# Mutating a minibinder against a Xylariales SRCR domain-containing protein

The target, an SRCR domain-containing protein from Xylariales: MLLKPILTLLLAVTTGLPSQEHIPNANITWTGRAGEGGDILSLTGLNLQHIEAQLRETNSEFSWSQTIEPGYGNSLAESDVLCDMSWNPSFASVFHIRQGIAYLHKIHGDCTNGPGPGNCSRVSCSYHSGIWFCNDNPHPVSVPCSTFGDRAWDIIQKCYSLGESPDDLVHGQVFDTDGWNVIVAGADC

The starting binder, with 66 residues in three helices: SREEQVRKKLELFRRLFSKMREKREENGEDEDDLEAFMQTALARLSSIFSEEELEENEEDLEEIMQ

Predicted structure:
Amino acid sequence: MLLKPILTLLLAVTTGLPSQEHIPNANITWTGRAGEGGDILSLTGLNLQHIEAQLRETNSEFSWSQTIEPGYGNSLAESDVLCDMSWNPSFASVFHIRQGIAYLHKIHGDCTNGPGPGNCSRVSCSYHSGIWFCNDNPHPVSVPCSTFGDRAWDIIQKCYSLGESPDDLVHGQVFDTDGWNVIVAGADC
Amino acid sequence: SREEQVRKKLELFRRLFSKMREKREENGEDEDDLEAFMQTALARLSSIFSEEELEENEEDLEEIMQ
């Protein structure tokens, strides 16, 4: 009963959701400390690499491995993985997604996306293989940035496809109960 | 098959919606939170199902969200 009016409303607000043509990309905010004893910073950029570049303007030897707090995840670790996305994005290389996972696991602090639905930021891209953090809430959401590495790993474990040697392929989407999700798919990079 | 893919999607959404509802109940229910909760759930439906799949499975989805 409620679904029919809800479906009509849903169709009216779905223009931004992922599609076969592209995944939207929005600015992302990192909140954390760039080193021991430093102040909590809040920096916004097109992606984490742009934020990394901002940090290197202040400290040319900056590395994500130097970051500490404040980000401690408050989301449940349980997640639901979808491998057969209806919009059928291109496949990513498992090898290069694992590089993206390693990159994300170095980062301490929180990543924040603005209101959705479908508000996605690309948090990693390596050799045509991307990882996105997406917010479907009507309000901003903050998640420890390293969590996206864990979710991308969950996607690999569930959705892995044997490819032609040496590269295996993967694409997938994993949903969190706090209204955000992670996408692994092919990308232009 | 398509039927099996849709069944898996329905089960995924059922688990996700149940967990979302359970977490909302743990944090206390509020009318403003209910509106945000429903908008998020609807966005999840759109992410998981095509428009055709939503129309074809309306009854099952209504049962899940009741």

The binder's first two helices lie across target strands bearing Asp80, Leu82 and Phe175, and reach loops bearing Asp136 and Asp178. Its third helix meets the target's leucine-rich N-terminal stretch.

All structures here are computed, and each verdict on binding is a prediction from a modeled interface, not a measurement. Every mutant is made from, and compared with, the best binder so far, called the parent sequence.

## Mutant 1

Is the phenylalanine 49 to glutamine mutant predicted to outperform the starting binder? Phe49, in a binder loop, only grazes target Ser86.

No, it underperforms badly, and the model cannot place it reliably. So faint a contact hardly explains this; the aromatic ring may instead support the binder's own fold.

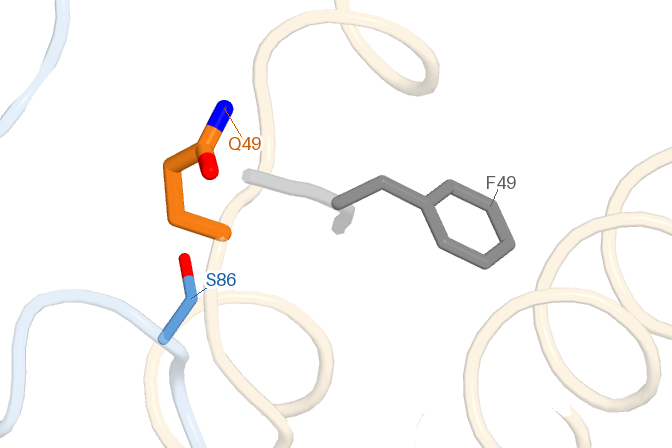
Phenylalanine 49 to glutamine, laid onto the parent's pose near target Ser86, with the old side chain gray, the new one orange and target residues blue. Throughout, dashed lines are the polar contacts of just the one model drawn; the discussion ignores those that don't recur across predictions.

## Mutant 2

Is predicted binding better after mutating serine 47 to glutamine, or not? Ser47, in the binder's second helix, rests against target Phe175.

Better, by a wide margin, and this becomes the parent sequence. Gln47 keeps that contact, hydrogen-bonds to target Asp136 and Gln173, and bonds through its backbone to target Ser86. Its longer amide side chain probably reaches partners that serine cannot, outweighing lost contacts elsewhere with target Ile6 and Leu10.

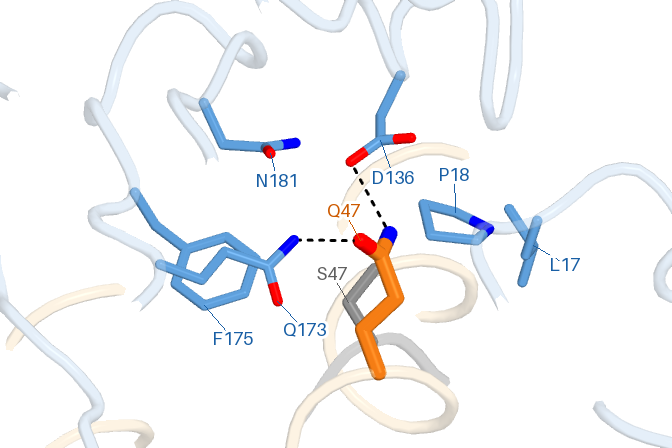
Serine 47 to glutamine, with target Asp136, Gln173 and Phe175.

## Mutant 3

Does mutating arginine 15 to glutamine, leucine 54 to valine, leucine 61 to methionine and methionine 65 to leucine sacrifice predicted binding strength? First-helix Arg15 forms a salt bridge with target Asp80. In the binder's third helix, Leu54 touches target Leu10, Leu61 has no lasting partner, and Met65 brushes target Ile6.

Yes, a great deal. Gln15 trades the salt bridge for a hydrogen bond to target Ser79, while the third-helix contacts change little. The lost charge pair is a plausible cause, though not isolated.

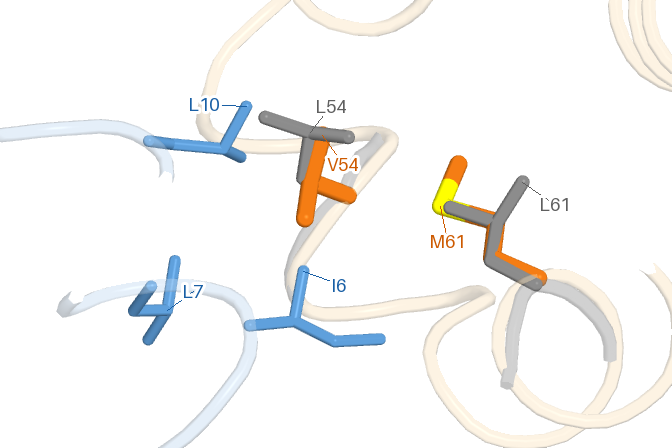
Leucine 54 to valine and leucine 61 to methionine, with target Ile6, Leu7 and Leu10.

## Mutant 4

Should the leucine 42 to histidine mutant outperform the parent sequence in the model? Leu42, in the binder's second helix, lies against target Leu9 and Leu10.

No, it underperforms. His42 keeps only target Leu9, and binder Lys9 loses its hydrogen bond to the backbone of target Asp84. In this background, the more polar ring may seat the binder less well.

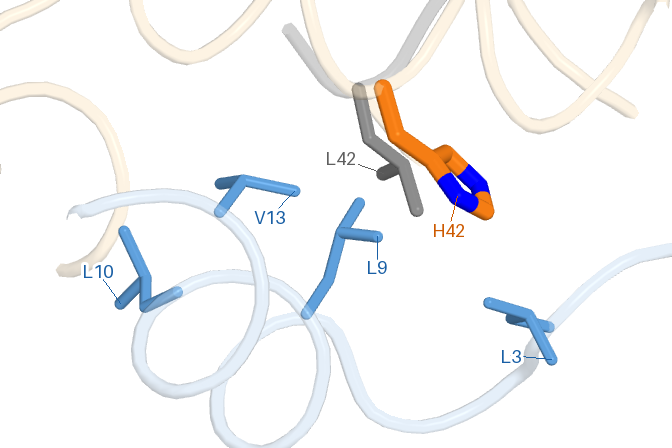
Leucine 42 to histidine, with target Leu9 and Leu10.

## Mutant 5

Is modeled binding better after mutating serine 46 to glycine and glutamine 47 to arginine, or not? Binder Ser46 skims target Leu10, Leu17 and Ser86; Gln47 bonds to target Ser86, Asp136 and Gln173.

It is much worse. Arg47 forms a salt bridge with target Asp136 but gives up Ser86 and Gln173, and binder Lys9 and Thr40 lose hydrogen bonds to the target backbone. Charge seems a poor substitute for the amide's network, although glycine may also loosen the helix.

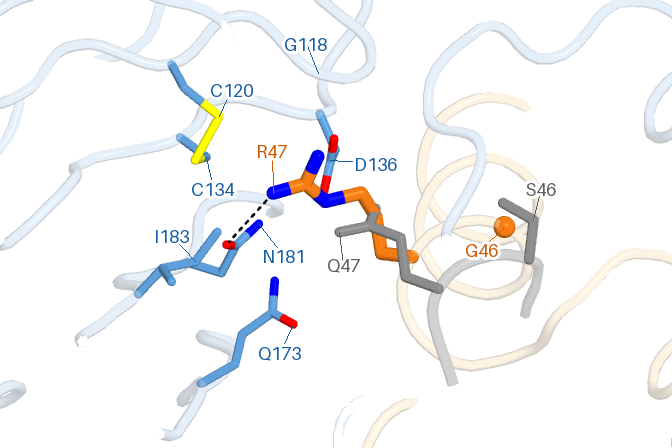
Glutamine 47 to arginine and serine 46 to glycine, with target Asp136, Gln173 and Asn181.

## Mutant 6

Does mutating glutamate 25 to arginine, leucine 34 to phenylalanine, leucine 42 to phenylalanine and glutamine 47 to serine cost predicted strength? Binder Glu25 and Leu34 make no regular target contact, Leu42 meets target Leu9 and Leu10, and Gln47 holds its hydrogen-bond network.

Yes, strength falls. Phe42 finds target Ile6 and Leu10, but Ser47 retains only target Phe175. Undoing mutant 2's gain is the likeliest reason.

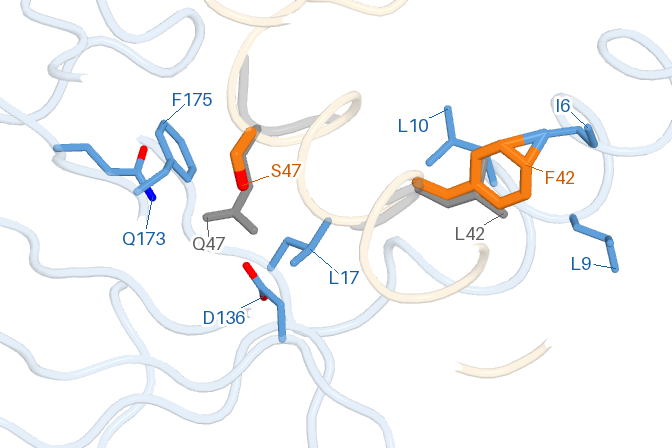
Glutamine 47 to serine and leucine 42 to phenylalanine, with target Ile6, Leu10, Asp136, Gln173 and Phe175.

## Mutant 7

Is a mutant with lysine 9 to methionine, isoleucine 48 to valine, serine 50 to asparagine and leucine 61 to valine expected to outperform its parent? Binder Lys9 leans on target Leu82 and bonds to Asp84's backbone, and Ile48 covers target Leu82 and Phe175. Ser50 grazes target Ser86, while Leu61 lacks a partner.

No, it falls far short, with no dependable pose. Methionine cannot replace lysine's hydrogen bond, and valine offers less hydrophobic surface; either could contribute.

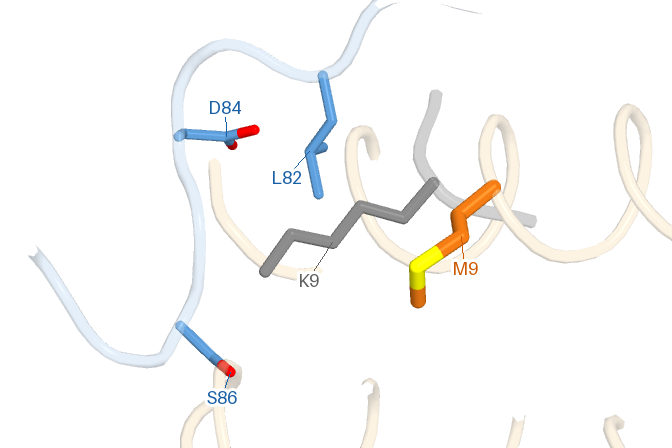
Lysine 9 to methionine, laid onto the parent's pose, with target Leu82, Asp84 and Ser86.

## Mutant 8

Is predicted binding better after mutating leucine 12 to glutamate and lysine 19 to proline, or not? In the binder's first helix, Leu12 sits against target Asp80 and Leu82, while Lys19 pairs with target Glu78 and touches Thr177.

It is far worse, and no clear binding position emerges. Glutamate puts charge at a hydrophobic contact beside an acid, and proline removes a salt bridge and tends to break helices. Their effects cannot be separated.

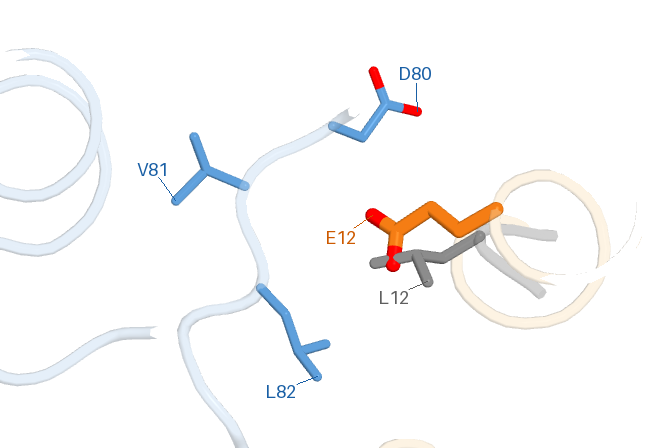
Leucine 12 to glutamate, with target Asp80, Val81 and Leu82.

## Mutant 9

Does mutating leucine 42 to arginine, glutamine 47 to histidine, leucine 54 to glutamate and glutamate 58 to valine sacrifice modeled strength? Binder Leu42, Leu54 and Glu58 touch the target's N-terminal leucines, and Gln47 links target Ser86, Asp136 and Gln173.

Yes, heavily. His47 keeps only the hydrogen bond to target Asp136. Arg42 bonds to target Leu9's backbone, but Glu54 hardly reaches target Leu10 and Val58 loses contact. Both the thinner network and the new charges among leucines may hurt.

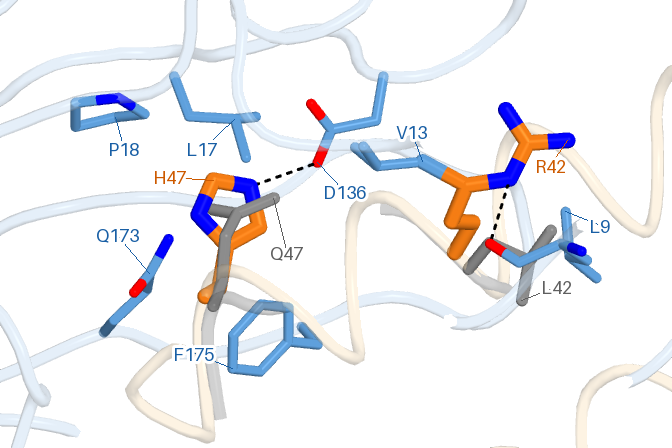
Glutamine 47 to histidine and leucine 42 to arginine, with target Leu9, Asp136, Gln173 and Phe175.

## Mutant 10

Is the mutant with leucine 16 to isoleucine and glutamine 66 to glutamate predicted to outperform the parent sequence? First-helix Leu16 nestles against target Phe175 and Thr177; Gln66, the binder's last residue, has no stable contact.

No, it underperforms. Ile16 keeps target Phe175 but exchanges Thr177 for Asp80, and Glu66 stays unengaged. Shape may matter here, since isoleucine branches nearer the backbone than leucine.

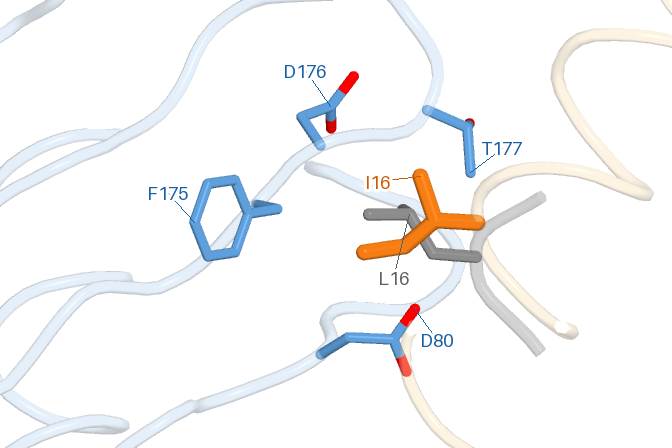
Leucine 16 to isoleucine, with target Asp80, Phe175 and Thr177.

## Mutant 11

Is computed binding better after mutating glutamine 5 to phenylalanine, leucine 16 to glutamine, isoleucine 48 to valine and serine 50 to glutamate, or not? Binder Gln5 and Ser50 brush target Asp84 and Ser86, respectively, while Leu16 and Ile48 both touch target Phe175.

It is far worse, with no trustworthy pose. A polar residue at 16 and a smaller one at 48 plausibly uncover the target's aromatic ring, though neither is tested alone.

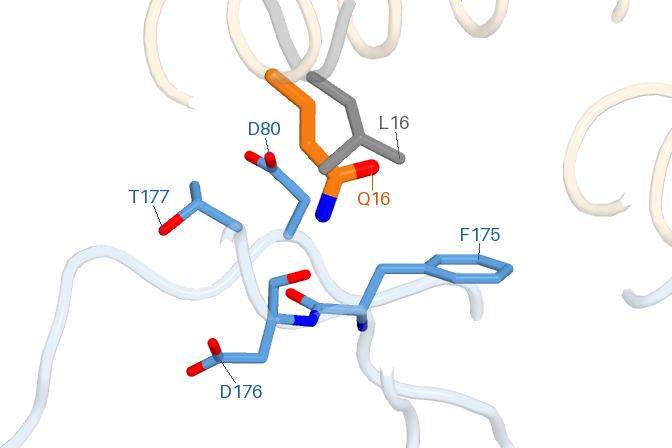
Leucine 16 to glutamine, with target Asp80, Phe175 and Thr177.

## Mutant 12

Does mutating glutamate 25 to arginine sacrifice predicted strength? Glu25, in the binder's first helix, makes no lasting target contact.

No, strength is about preserved, and the parent sequence stays. Arg25 finds no partner either, which probably explains why reversing the charge matters so little.

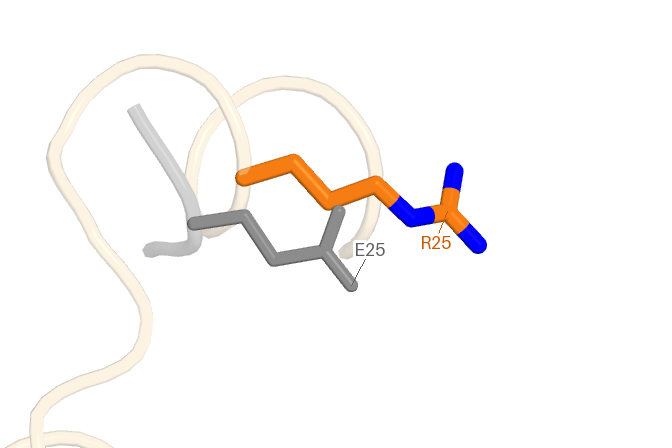
Glutamate 25 to arginine, with no target residue close enough to draw.

## Mutant 13

Should a mutant with glutamine 5 to isoleucine, arginine 24 to tryptophan, leucine 34 to tyrosine and leucine 42 to histidine outperform its parent in the model? Binder Gln5 skims target Asp84, Arg24 and Leu34 have no regular partners, and Leu42 meets target Leu9 and Leu10.

Yes, it outperforms, and all four mutations carry forward. Ile5 sits more firmly against target Asp84, Trp24 and Tyr34 remain unengaged, and His42 again keeps only target Leu9. Because His42 alone is unfavorable, its companions presumably compensate, but none can be singled out.

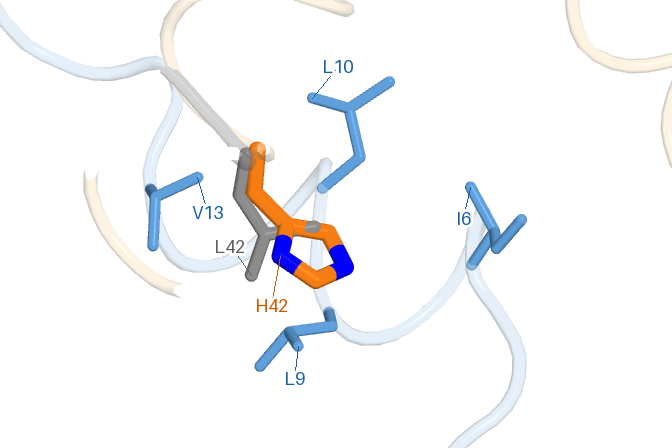
Leucine 42 to histidine, with target Ile6, Leu9, Leu10 and Val13.

## Mutant 14

Is predicted binding better after mutating alanine 41 to serine and serine 50 to threonine, or not? Second-helix Ala41 has no steady target partner, and Ser50, in the following loop, grazes target Ser86.

Better, yes, and both join the parent sequence. Thr50 settles against target Ser86, Ser41 remains unpartnered, and binder Ala43 gains target Pro117. Threonine's extra methyl group may improve the fit, though Ser41 could contribute indirectly.

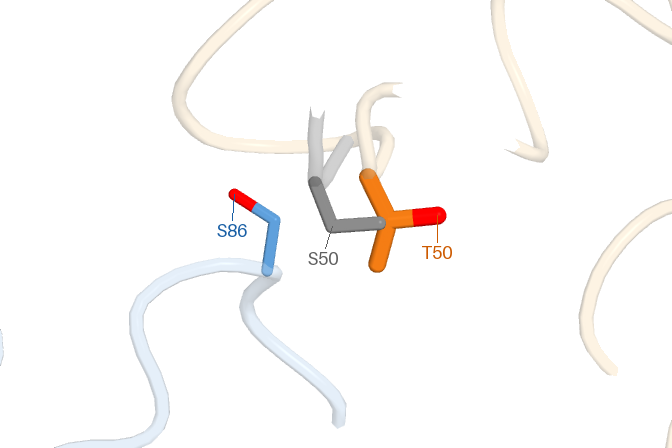
Serine 50 to threonine, with target Ser86.

## Mutant 15

Does mutating lysine 9 to glutamine, lysine 23 to histidine, alanine 36 to valine and isoleucine 48 to alanine cost modeled strength? Binder Lys9 bonds to target Asp84's backbone, and Lys23 to target Thr177 and Asp178. Ala36 touches target Pro138, and Ile48 spans target Leu82 and Phe175.

Yes, severely, and the pose becomes uncertain. Removing positive charges from an acidic site while shrinking a hydrophobic contact offers several possible causes.

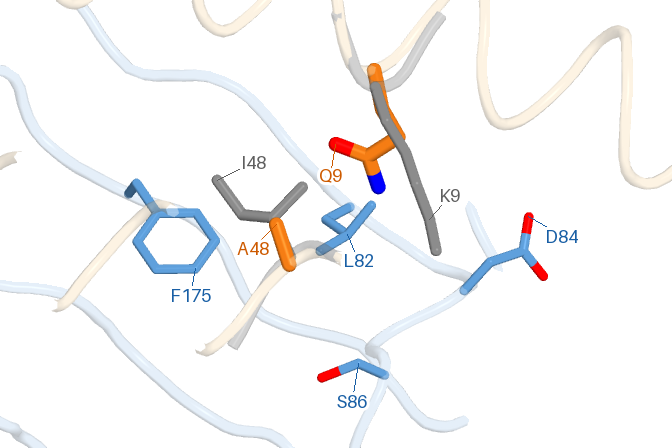
Lysine 9 to glutamine and isoleucine 48 to alanine, laid onto the parent's pose, with target Leu82, Asp84 and Phe175.

## Mutant 16

Is the arginine 44 to histidine mutant expected to outperform the parent sequence? Second-helix Arg44 lies against target Phe175 and Gly179 and hydrogen-bonds to the backbones of target Asp176 and Trp180.

No, they perform alike, and Arg44 stays. His44 keeps the packing but bonds to target Asp136 instead. Neighboring contacts rearrange, with gains apparently offsetting losses.

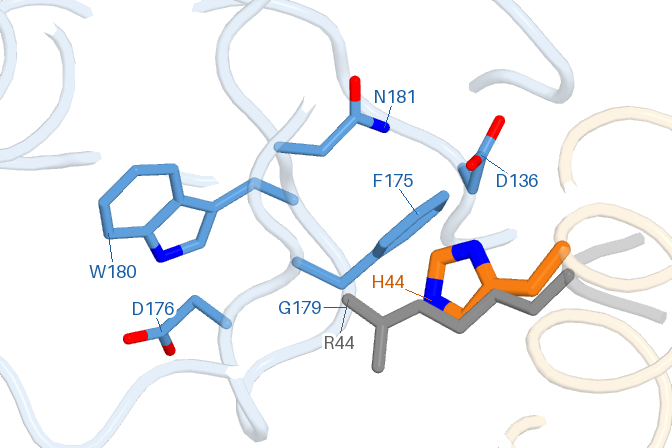
Arginine 44 to histidine, with target Asp136, Phe175, Asp176, Gly179 and Trp180.

## Mutant 17

Is modeled binding better after mutating leucine 12 to lysine and glutamate 51 to aspartate, or not? Binder Leu12 rests on target Asp80 and Leu82; third-helix Glu51 has no consistent contact.

It is worse. Lys12 gives up that packing for a hydrogen bond to target Val81's backbone, and Asp51 stays free. Together with mutant 8, this suggests that position 12 prefers a hydrophobic side chain to either charge.

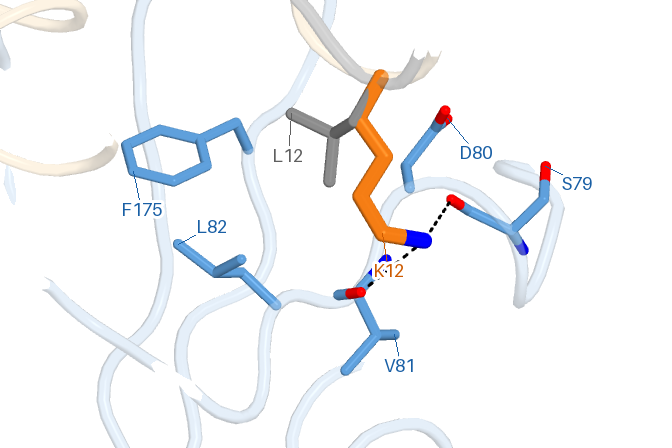
Leucine 12 to lysine, with target Asp80, Val81 and Leu82.

## Mutant 18

Does mutating threonine 40 to leucine, isoleucine 48 to leucine, glutamate 51 to serine and glutamate 62 to lysine sacrifice predicted strength? Binder Thr40 hydrogen-bonds to target Asn137 and Asp136's backbone, Ile48 covers target Leu82 and Phe175, and Glu51 and Glu62 lack regular partners.

Yes, a large amount. Leu48 keeps its contacts and Lys62 reaches target Leu3 and Ile6, but Leu40 loses threonine's hydrogen bonds. Binder Lys9 and Lys23 also lose bonds to target Asp84 and Thr177. The missing hydroxyl is a likely, unproven cause.

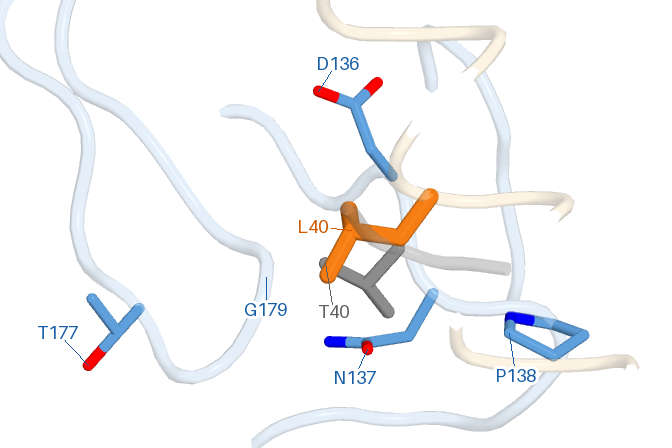
Threonine 40 to leucine, with target Asp136, Asn137 and Gly179.

## Which design comes out best?

Mutant 14 does, with a confidently modeled interface and far better predicted binding than the start. It carries Ile5, Trp24, Tyr34, Ser41, His42, Gln47 and Thr50.

Its sequence: SREEIVRKKLELFRRLFSKMREKWEENGEDEDDYEAFMQTSHARLSQIFTEEELEENEEDLEEIMQ

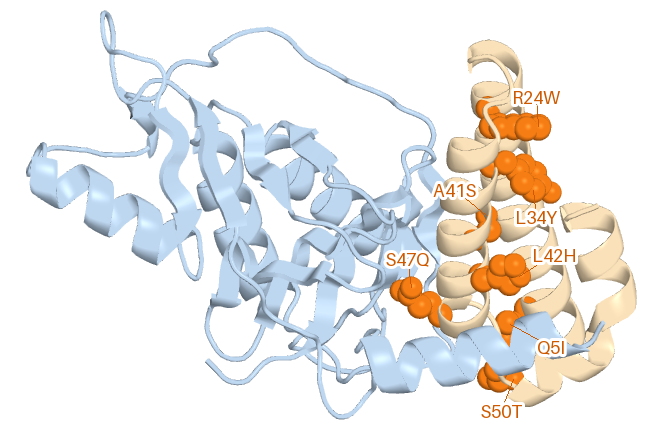
The final complex, with the target pale blue, the binder pale orange and side chains that differ from the start as orange spheres.

## What does this target want from a binder?

The predictions favor hydrophobic cover for target Leu82 and Phe175, supplied by binder Leu12, Leu16 and Ile48. Around it, they favor binder Lys9, Arg15, Lys19 and Lys23 facing target Asp84, Asp80, Glu78 and Asp178, respectively, although these are only tested in combination with other mutations.

The clearest preference is for glutamine at binder position 47, bonding to target Asp136 and Gln173. A hydroxyl at binder position 40 appears useful, position 44 accepts arginine or histidine, and threonine seems to suit position 50.

The predictions disfavor charge at binder position 12, reshaping 16 or 48, and proline within the first helix, again on evidence from combined mutations. They also disfavor replacing binder Phe49 with glutamine, a reminder that a residue can matter while making almost no contact with the target.